# Editing a minibinder against a Hyphomicrobiales tail assembly chaperone-like protein

An arginine met by two acidic binder side chains stood out in the modelled site on the target, a tail assembly chaperone E/41/14-like protein from Hyphomicrobiales. All structures and binding outcomes described here came from prediction, and none was measured.

Target sequence, possibly one domain of the protein: MTTVTLSKPISHGDKEITSLTFHEPTVGDLIAGETVGGASKTGQVAATLAAMADIPYPVFKTISARDFIRIDRDTKDLVGNVEQDGTK

Starting 89-residue minibinder: SKELEFILGLTRFLKSNIEEAKPSMIPKSKKKAEKLIKKVEKLESIVEDLLASGKPVSEEKLEDLIDVLDDLQEEFQEVKAEDAAAQNN

Structure prediction before any mutation:
Amino acid sequence: MTTVTLSKPISHGDKEITSLTFHEPTVGDLIAGETVGGASKTGQVAATLAAMADIPYPVFKTISARDFIRIDRDTKDLVGNVEQDGTK
Amino acid sequence: SKELEFILGLTRFLKSNIEEAKPSMIPKSKKKAEKLIKKVEKLESIVEDLLASGKPVSEEKLEDLIDVLDDLQEEFQEVKAEDAAAQNN
């Protein structure tokens, strides 16, 4: 599990979310990424991350770009290298 | 660079999210979203040119690009919030 503190909190309904905890992805999370995240790889990554954090994808999409970059970096070990084919 | 490719992907993701939201907005919000798309497209071009140049990009430049992208994402959330308030009035 990986916990990331958000530099800019996000809202889910009336609740303010200041940190997200990402569990290791299940096969269901990966499938959700492919079906919910659309055609773009970034959208699929975002949808998988939302599933790993147990929040709705539309809520996760409101995250700041800086926080998303930090989350992607900090969750790499959980998700593995989904995008690269040996690029650095 | 790997960081520039990721920033480009996020920039394009932001553009697509704005385009997805725009049709349901009131005319005033839609106009703001169109202006924002143009700003995002300018950033997209800058990052595309940096990638095409093959030149190394300093950490400071990467931070500047991320700051701009982050500001554009925040502006999008503000446009959406304003539109939602106008529609719930």

That arginine, target R66, formed salt bridges with E63 and D67 on binder helix 3. Further along this helix, D70, Q73, E74 and Q77 engaged target K8 and the stretch from K61 to R66. Binder helix 1 supplied the hydrophobic F6, L10 and F13, while its N17 and E20 made polar contacts with target K61. Each design was made from the running best and compared with it.

## F13I

The F13I design ranked far worse than the start. On binder helix 1, phenylalanine had rested against target T42, G43, A46 and K61, whereas isoleucine gave no reliable binding pose. A shorter, branched side chain probably could not cover the surface reached by the flat ring.

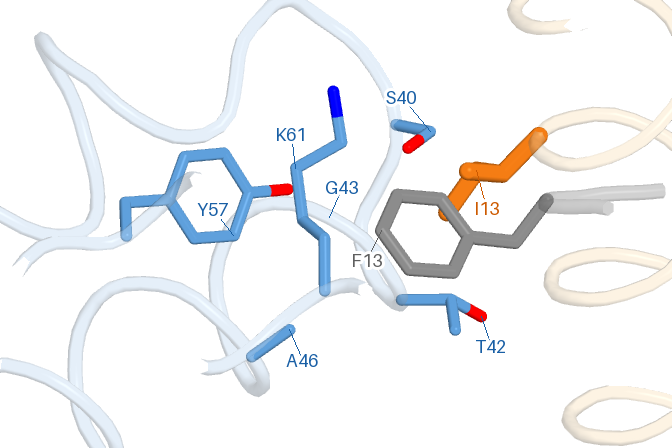
F13I is shown with the old side chain in gray, the new one in orange and target residues, including T42, G43, A46 and K61, in blue. Only one of the repeated predictions is pictured each time, with dashes for its possible hydrogen bonds; some don't hold up in repeat predictions, and the text doesn't count them.

## Q73F

With Q73F, the design ranked worse. The glutamine on binder helix 3 had hydrogen-bonded to the backbone of target K61 and I63. Phenylalanine lay against target A65 instead, and binder E20 lost its salt bridge to target K61. A rigid ring may have fitted poorly beside this stretch of backbone.

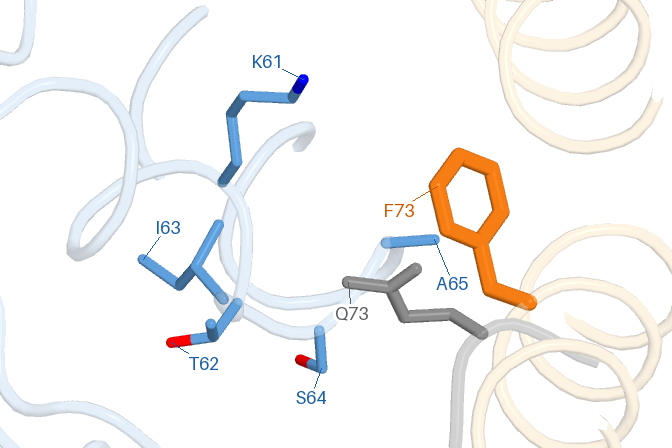
Q73F is shown beside the target segment from K61 to A65.

## F6N

F6N left the ranking about the same. The ring on binder helix 1 had contacted target F68, I69 and D72, while asparagine only grazed D72. Binder L10 gained contact with target A65, and binder D70 settled against target S64. The ring appeared dispensable, but the edit was not kept.

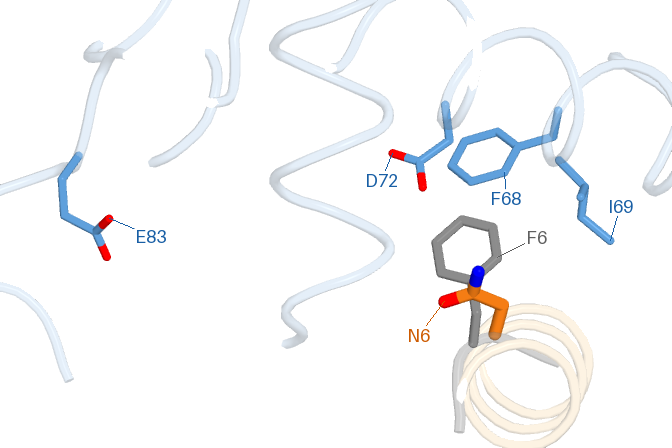
F6N is shown with target F68, I69 and D72.

## D70W

D70W produced a design that ranked far worse. The aspartate on binder helix 3 had paired with target K8 and hydrogen-bonded to target S64 and the backbone of A65 and R66. With tryptophan, the binder could not be placed with confidence. A small carboxylate readily accepts hydrogen bonds from backbone amides, a role the bulky indole presumably could not fill.

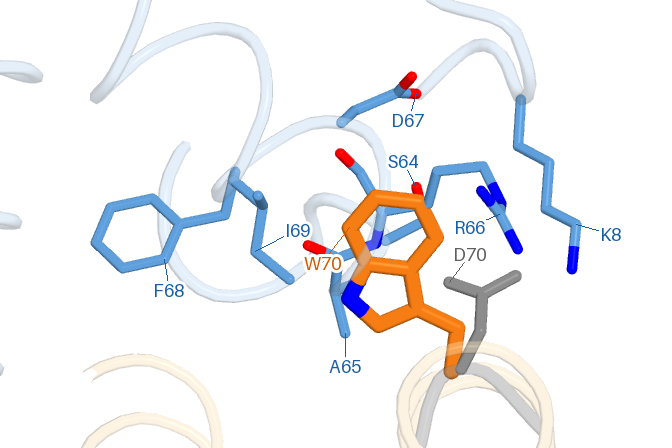
D70W is laid onto the earlier design's pose, near target K8, S64, A65 and R66.

## K2Q

The K2Q design ranked roughly level with the start, which remained the running best. Neither side chain, near the beginning of binder helix 1, kept in contact with the target, so the charge there probably mattered little.

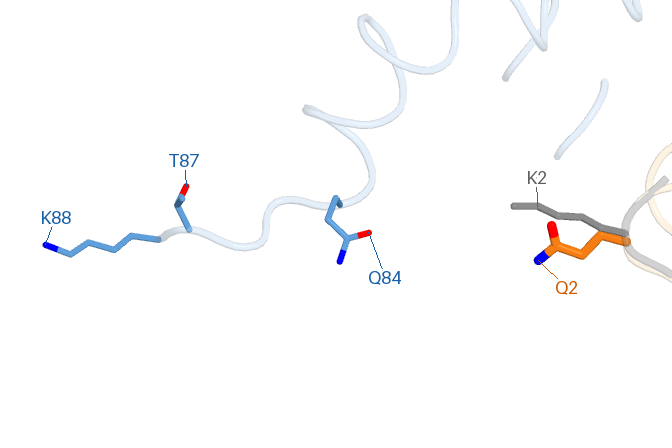
K2Q is shown with target Q84, T87 and K88.

## F13Y/D70E/Q73E/E74D

Together, F13Y/D70E/Q73E/E74D ranked far worse. The edits added a hydroxyl to the ring facing target T42 and A46, lengthened the acid beside target A65 and R66, put a charge by the backbone of target K61, and shortened an acid paired with target K8. Although each was chemically modest, no dependable complex emerged, and the loss could not be assigned to any one of them.

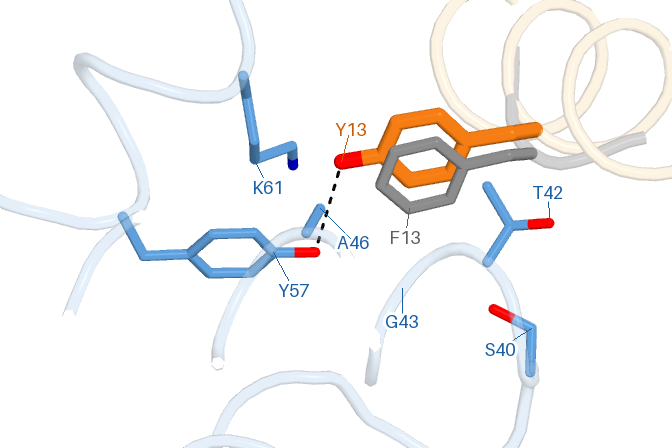
F13Y is shown among target T42, G43, A46, Y57 and K61.

## F13W

F13W ranked better and became the running best. Tryptophan preserved the contacts with target T42, G43, A46 and K61, reached target Y57 and F68, and formed a hydrogen bond to Y57. The indole offers a broader face than phenylalanine as well as an NH donor. Considered alongside F13I, this suggested a pocket suited to a large aromatic side chain.

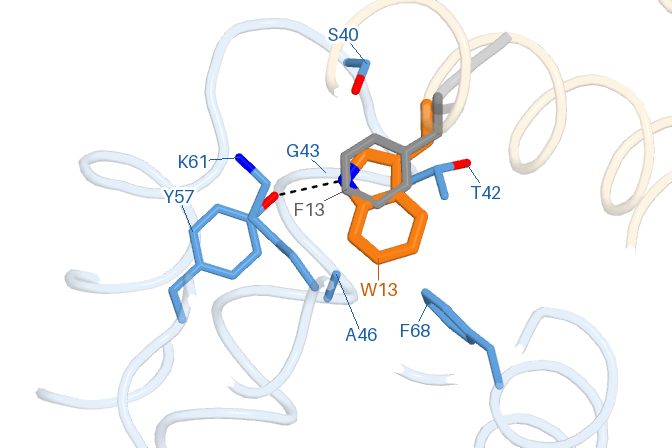
F13W is shown among target T42, A46, Y57, K61 and F68.

## Q77N

Adding Q77N gave a design that ranked better, and the edit was carried forward with F13W. Glutamine on binder helix 3 had leaned on target T62; the shorter asparagine also hydrogen-bonded to its backbone. Binder W13 gained contacts with target F60 and I63, and binder D70 formed a salt bridge with target R66.

Hydrogen bonds were lost between binder N17 and target K61, and between binder Q73 and the backbone of target I63. The benefit may therefore have come from a small resettling of the interface as well as from the new bond.

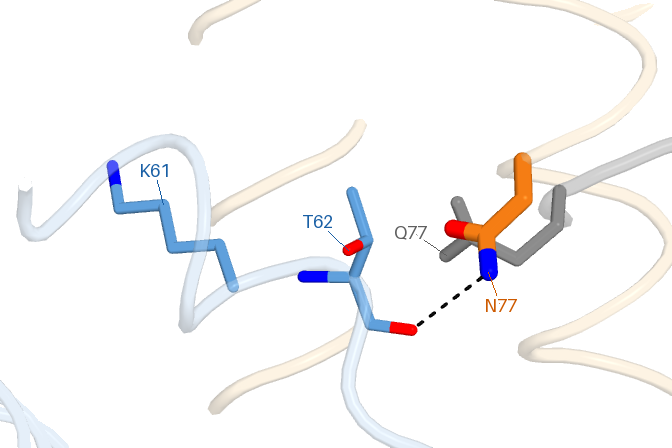
Q77N is shown next to target K61 and T62.

## E63F/I66L/D70N/N77F

The E63F/I66L/D70N/N77F design ranked far worse than the running best, and its pose was uncertain. These helix 3 edits removed two acids paired with target R66, reshaped a side chain touching target R66 and I69, and replaced the amide bonded to target T62. Loss of polar complementarity was a plausible cause, though no edit was isolated.

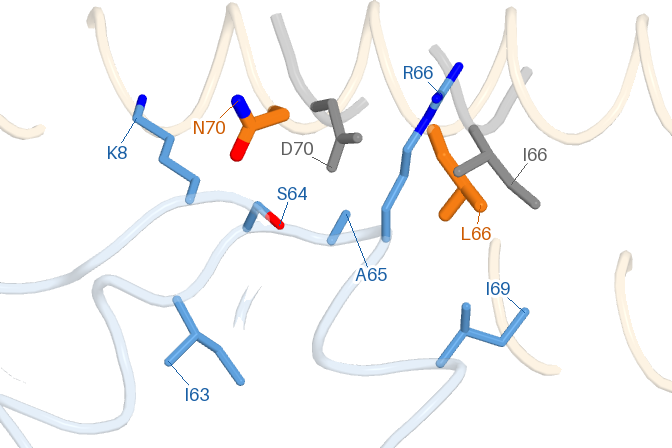
D70N and I66L are shown with target K8, S64, A65, R66 and I69.

## F6I/L10A/E20K/Q73E

Combining F6I/L10A/E20K/Q73E made the ranking far worse, with no trustworthy pose. Binder F6 and L10 had both covered target F68 and I69, and both became smaller. E20K put a positive charge where an acid had paired with target K61, and Q73E removed a hydrogen-bond donor to that lysine's backbone. Any of these changes could have contributed.

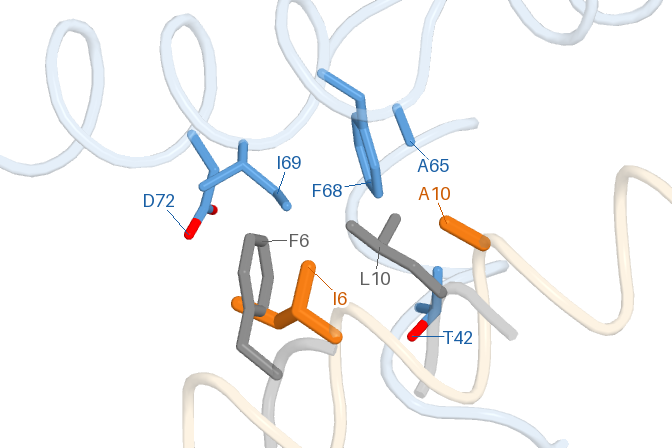
F6I and L10A are shown with target T42, A65, F68, I69 and D72.

## Q73I

Q73I ranked about level with the running best and was not retained. Binder Q73 had bonded to the backbone of target K61 and touched T62 and I63; isoleucine sat against target S64 and A65. Binder W13 also lost contact with target F60 and I63. The glutamine's hydrogen bond thus seemed replaceable when the substitute was compact.

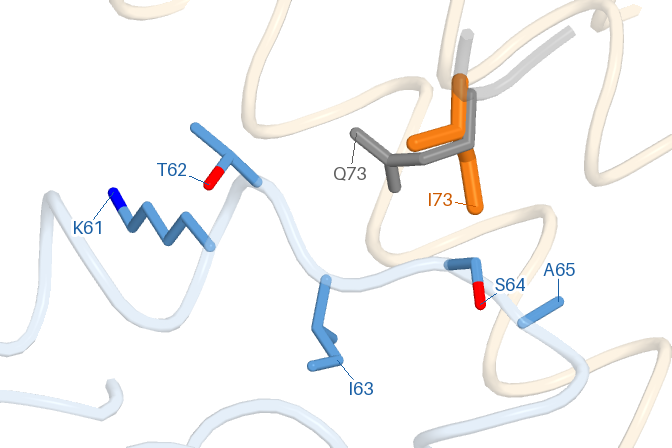
Q73I is shown along target K61, T62, I63, S64 and A65.

## E63D

The ranking was essentially unchanged by E63D, so glutamate stayed. Both acids reached from binder helix 3 to form a salt bridge with target R66, whose long, flexible side chain could probably accommodate either length.

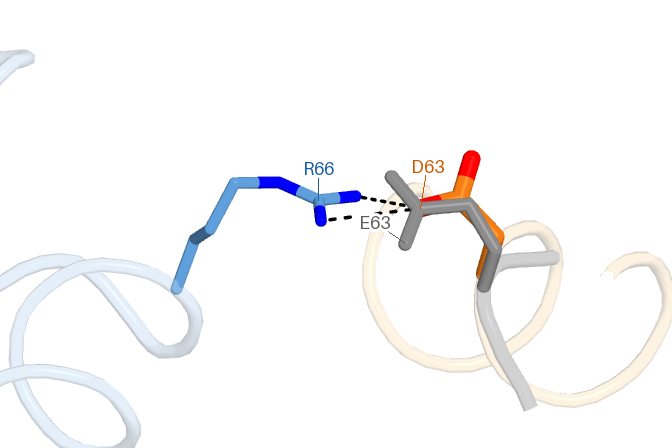
E63D is shown with target R66.

## E63L/D67K/L69Q/D70F

With E63L/D67K/L69Q/D70F, the design ranked far worse. Binder E63, D67 and D70 had all paired with target R66; two became hydrophobic and one became positive. Binder L69, which had touched target A65, became polar. No convincing pose was found, plausibly because the arginine had lost its acidic partners, although the individual effects could not be separated.

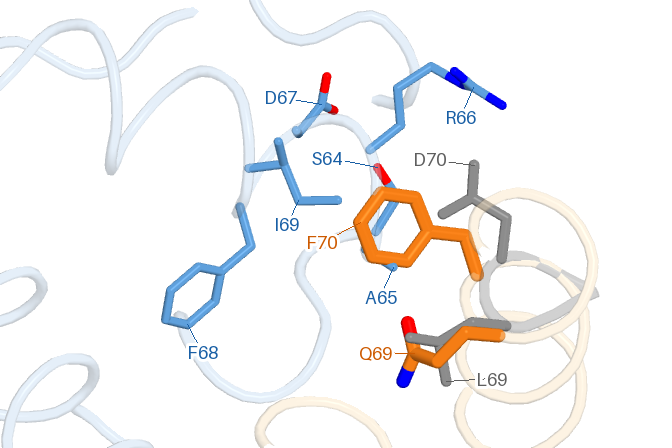
D70F and L69Q are laid onto the earlier design's pose, beside the target segment from S64 to I69.

## E74D

E74D made no appreciable difference to the ranking and was not carried forward. The shorter acid on binder helix 3 kept the salt bridge with target K8 and also nestled against that lysine. Preserving the charge pair was apparently sufficient.

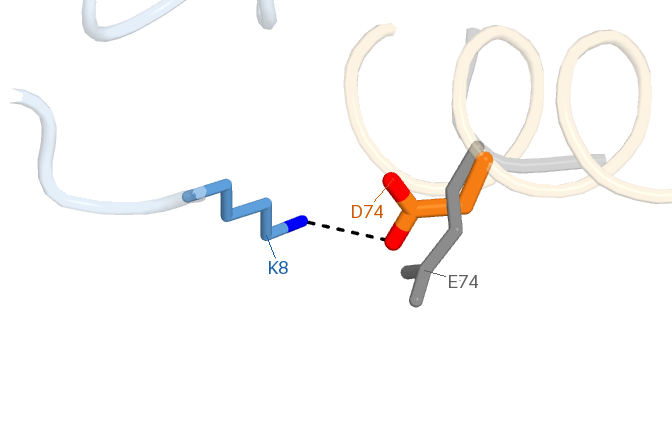
E74D is shown with target K8.

## K2N/F6K/I26V/E60K

The K2N/F6K/I26V/E60K design ranked better, and all four edits entered the running best. Binder position 6 exchanged its packing against target F68, I69 and D72 for a salt bridge with D72. Binder positions 2 in helix 1, 26 in a loop and 60 in helix 3 had no persistent target contact before or after. The new charge pair was the most visible explanation, but F6K was not tried alone and could not be given the credit.

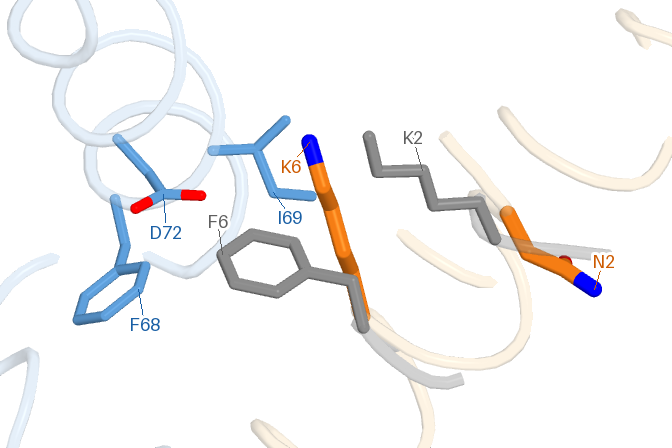
F6K and K2N are shown with target F68, I69 and D72.

## F76A

After F76A, the design ranked better and replaced the running best. Neither phenylalanine nor alanine at this position on binder helix 3 steadily touched the target, and binder W13 lost its contact with target G43. The contacts did not explain the gain. Alanine favors helices, so an effect within the binder was possible.

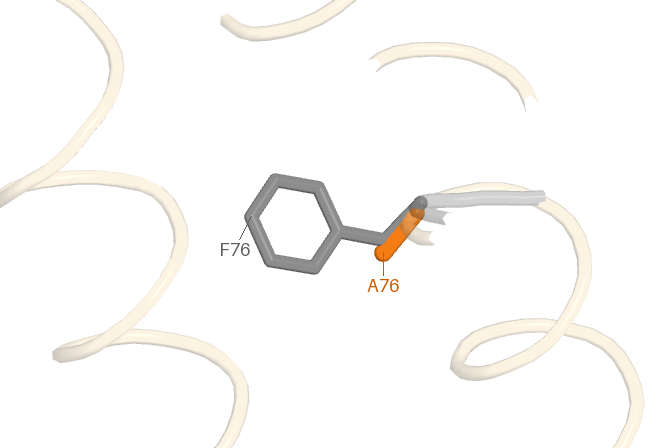
F76A is shown with no target residue close enough to be drawn.

## Q73Y

Q73Y ranked far worse, and glutamine was kept. Tyrosine rested on target A65, giving up the backbone hydrogen bond to target K61 and the contacts with T62 and I63. Binder W13 regained target G43 but lost F60 and I63, while binder L10 lost target A65. Isoleucine had shed many of the same contacts without penalty, whereas phenylalanine had also ranked worse. Aromatic bulk was therefore the likelier problem, although the three edits were made in different backgrounds.

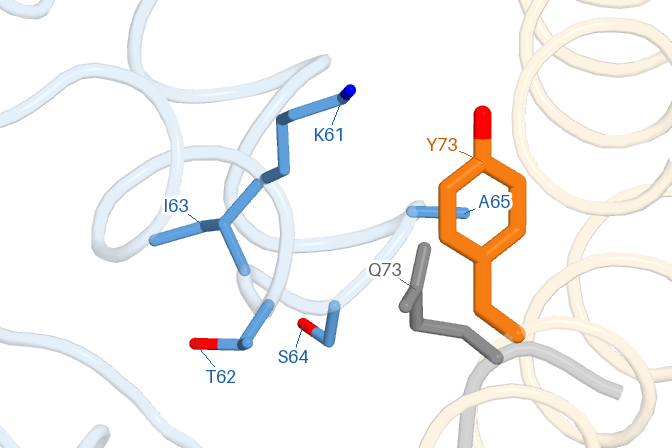
Q73Y is shown beside the target segment from K61 to A65.

## K2N/F6K/F13W/I26V/E60K/F76A/Q77N

The best design overall carried these seven edits. It ranked far better than the start, and its interface was predicted with confidence.

Final sequence: SNELEKILGLTRWLKSNIEEAKPSMVPKSKKKAEKLIKKVEKLESIVEDLLASGKPVSEKKLEDLIDVLDDLQEEANEVKAEDAAAQNN

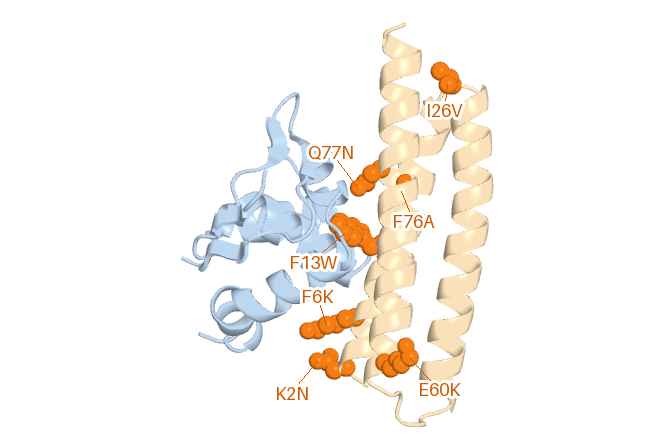
The whole final complex is shown with the target in pale blue, the binder in pale orange and the side chains that differ from the start as orange spheres.

## What the predictions favored

On binder helix 1, the predictions favored tryptophan at position 13, lying among target T42, A46, Y57, F60, K61, I63 and F68 and hydrogen-bonding to Y57. Binder L10 covered target A65, F68 and I69, and binder E20 paired with target K61, though neither was edited alone. Position 6 did not need a ring, and the best design used a lysine there to meet target D72, despite the like charge of target K76 nearby.

On binder helix 3, the favored arrangement placed acids at positions 63, 67 and 70 around target R66, with D70 also bonding to the backbone of target A65 and R66. Binder I66 and L69 added hydrophobic contact, and an acid at position 74 met target K8. Either aspartate or glutamate served at positions 63 and 74. Asparagine was preferred to glutamine at position 77, where it bonded to the backbone of target T62. Position 73 accepted glutamine or isoleucine, and alanine was preferred to phenylalanine at position 76, which made no lasting target contact.

The predictions disfavored isoleucine at binder position 13, tryptophan at 70 and aromatic rings at 73, as well as combined edits that disturbed several of the binder's polar contacts around target K61 and R66 at once.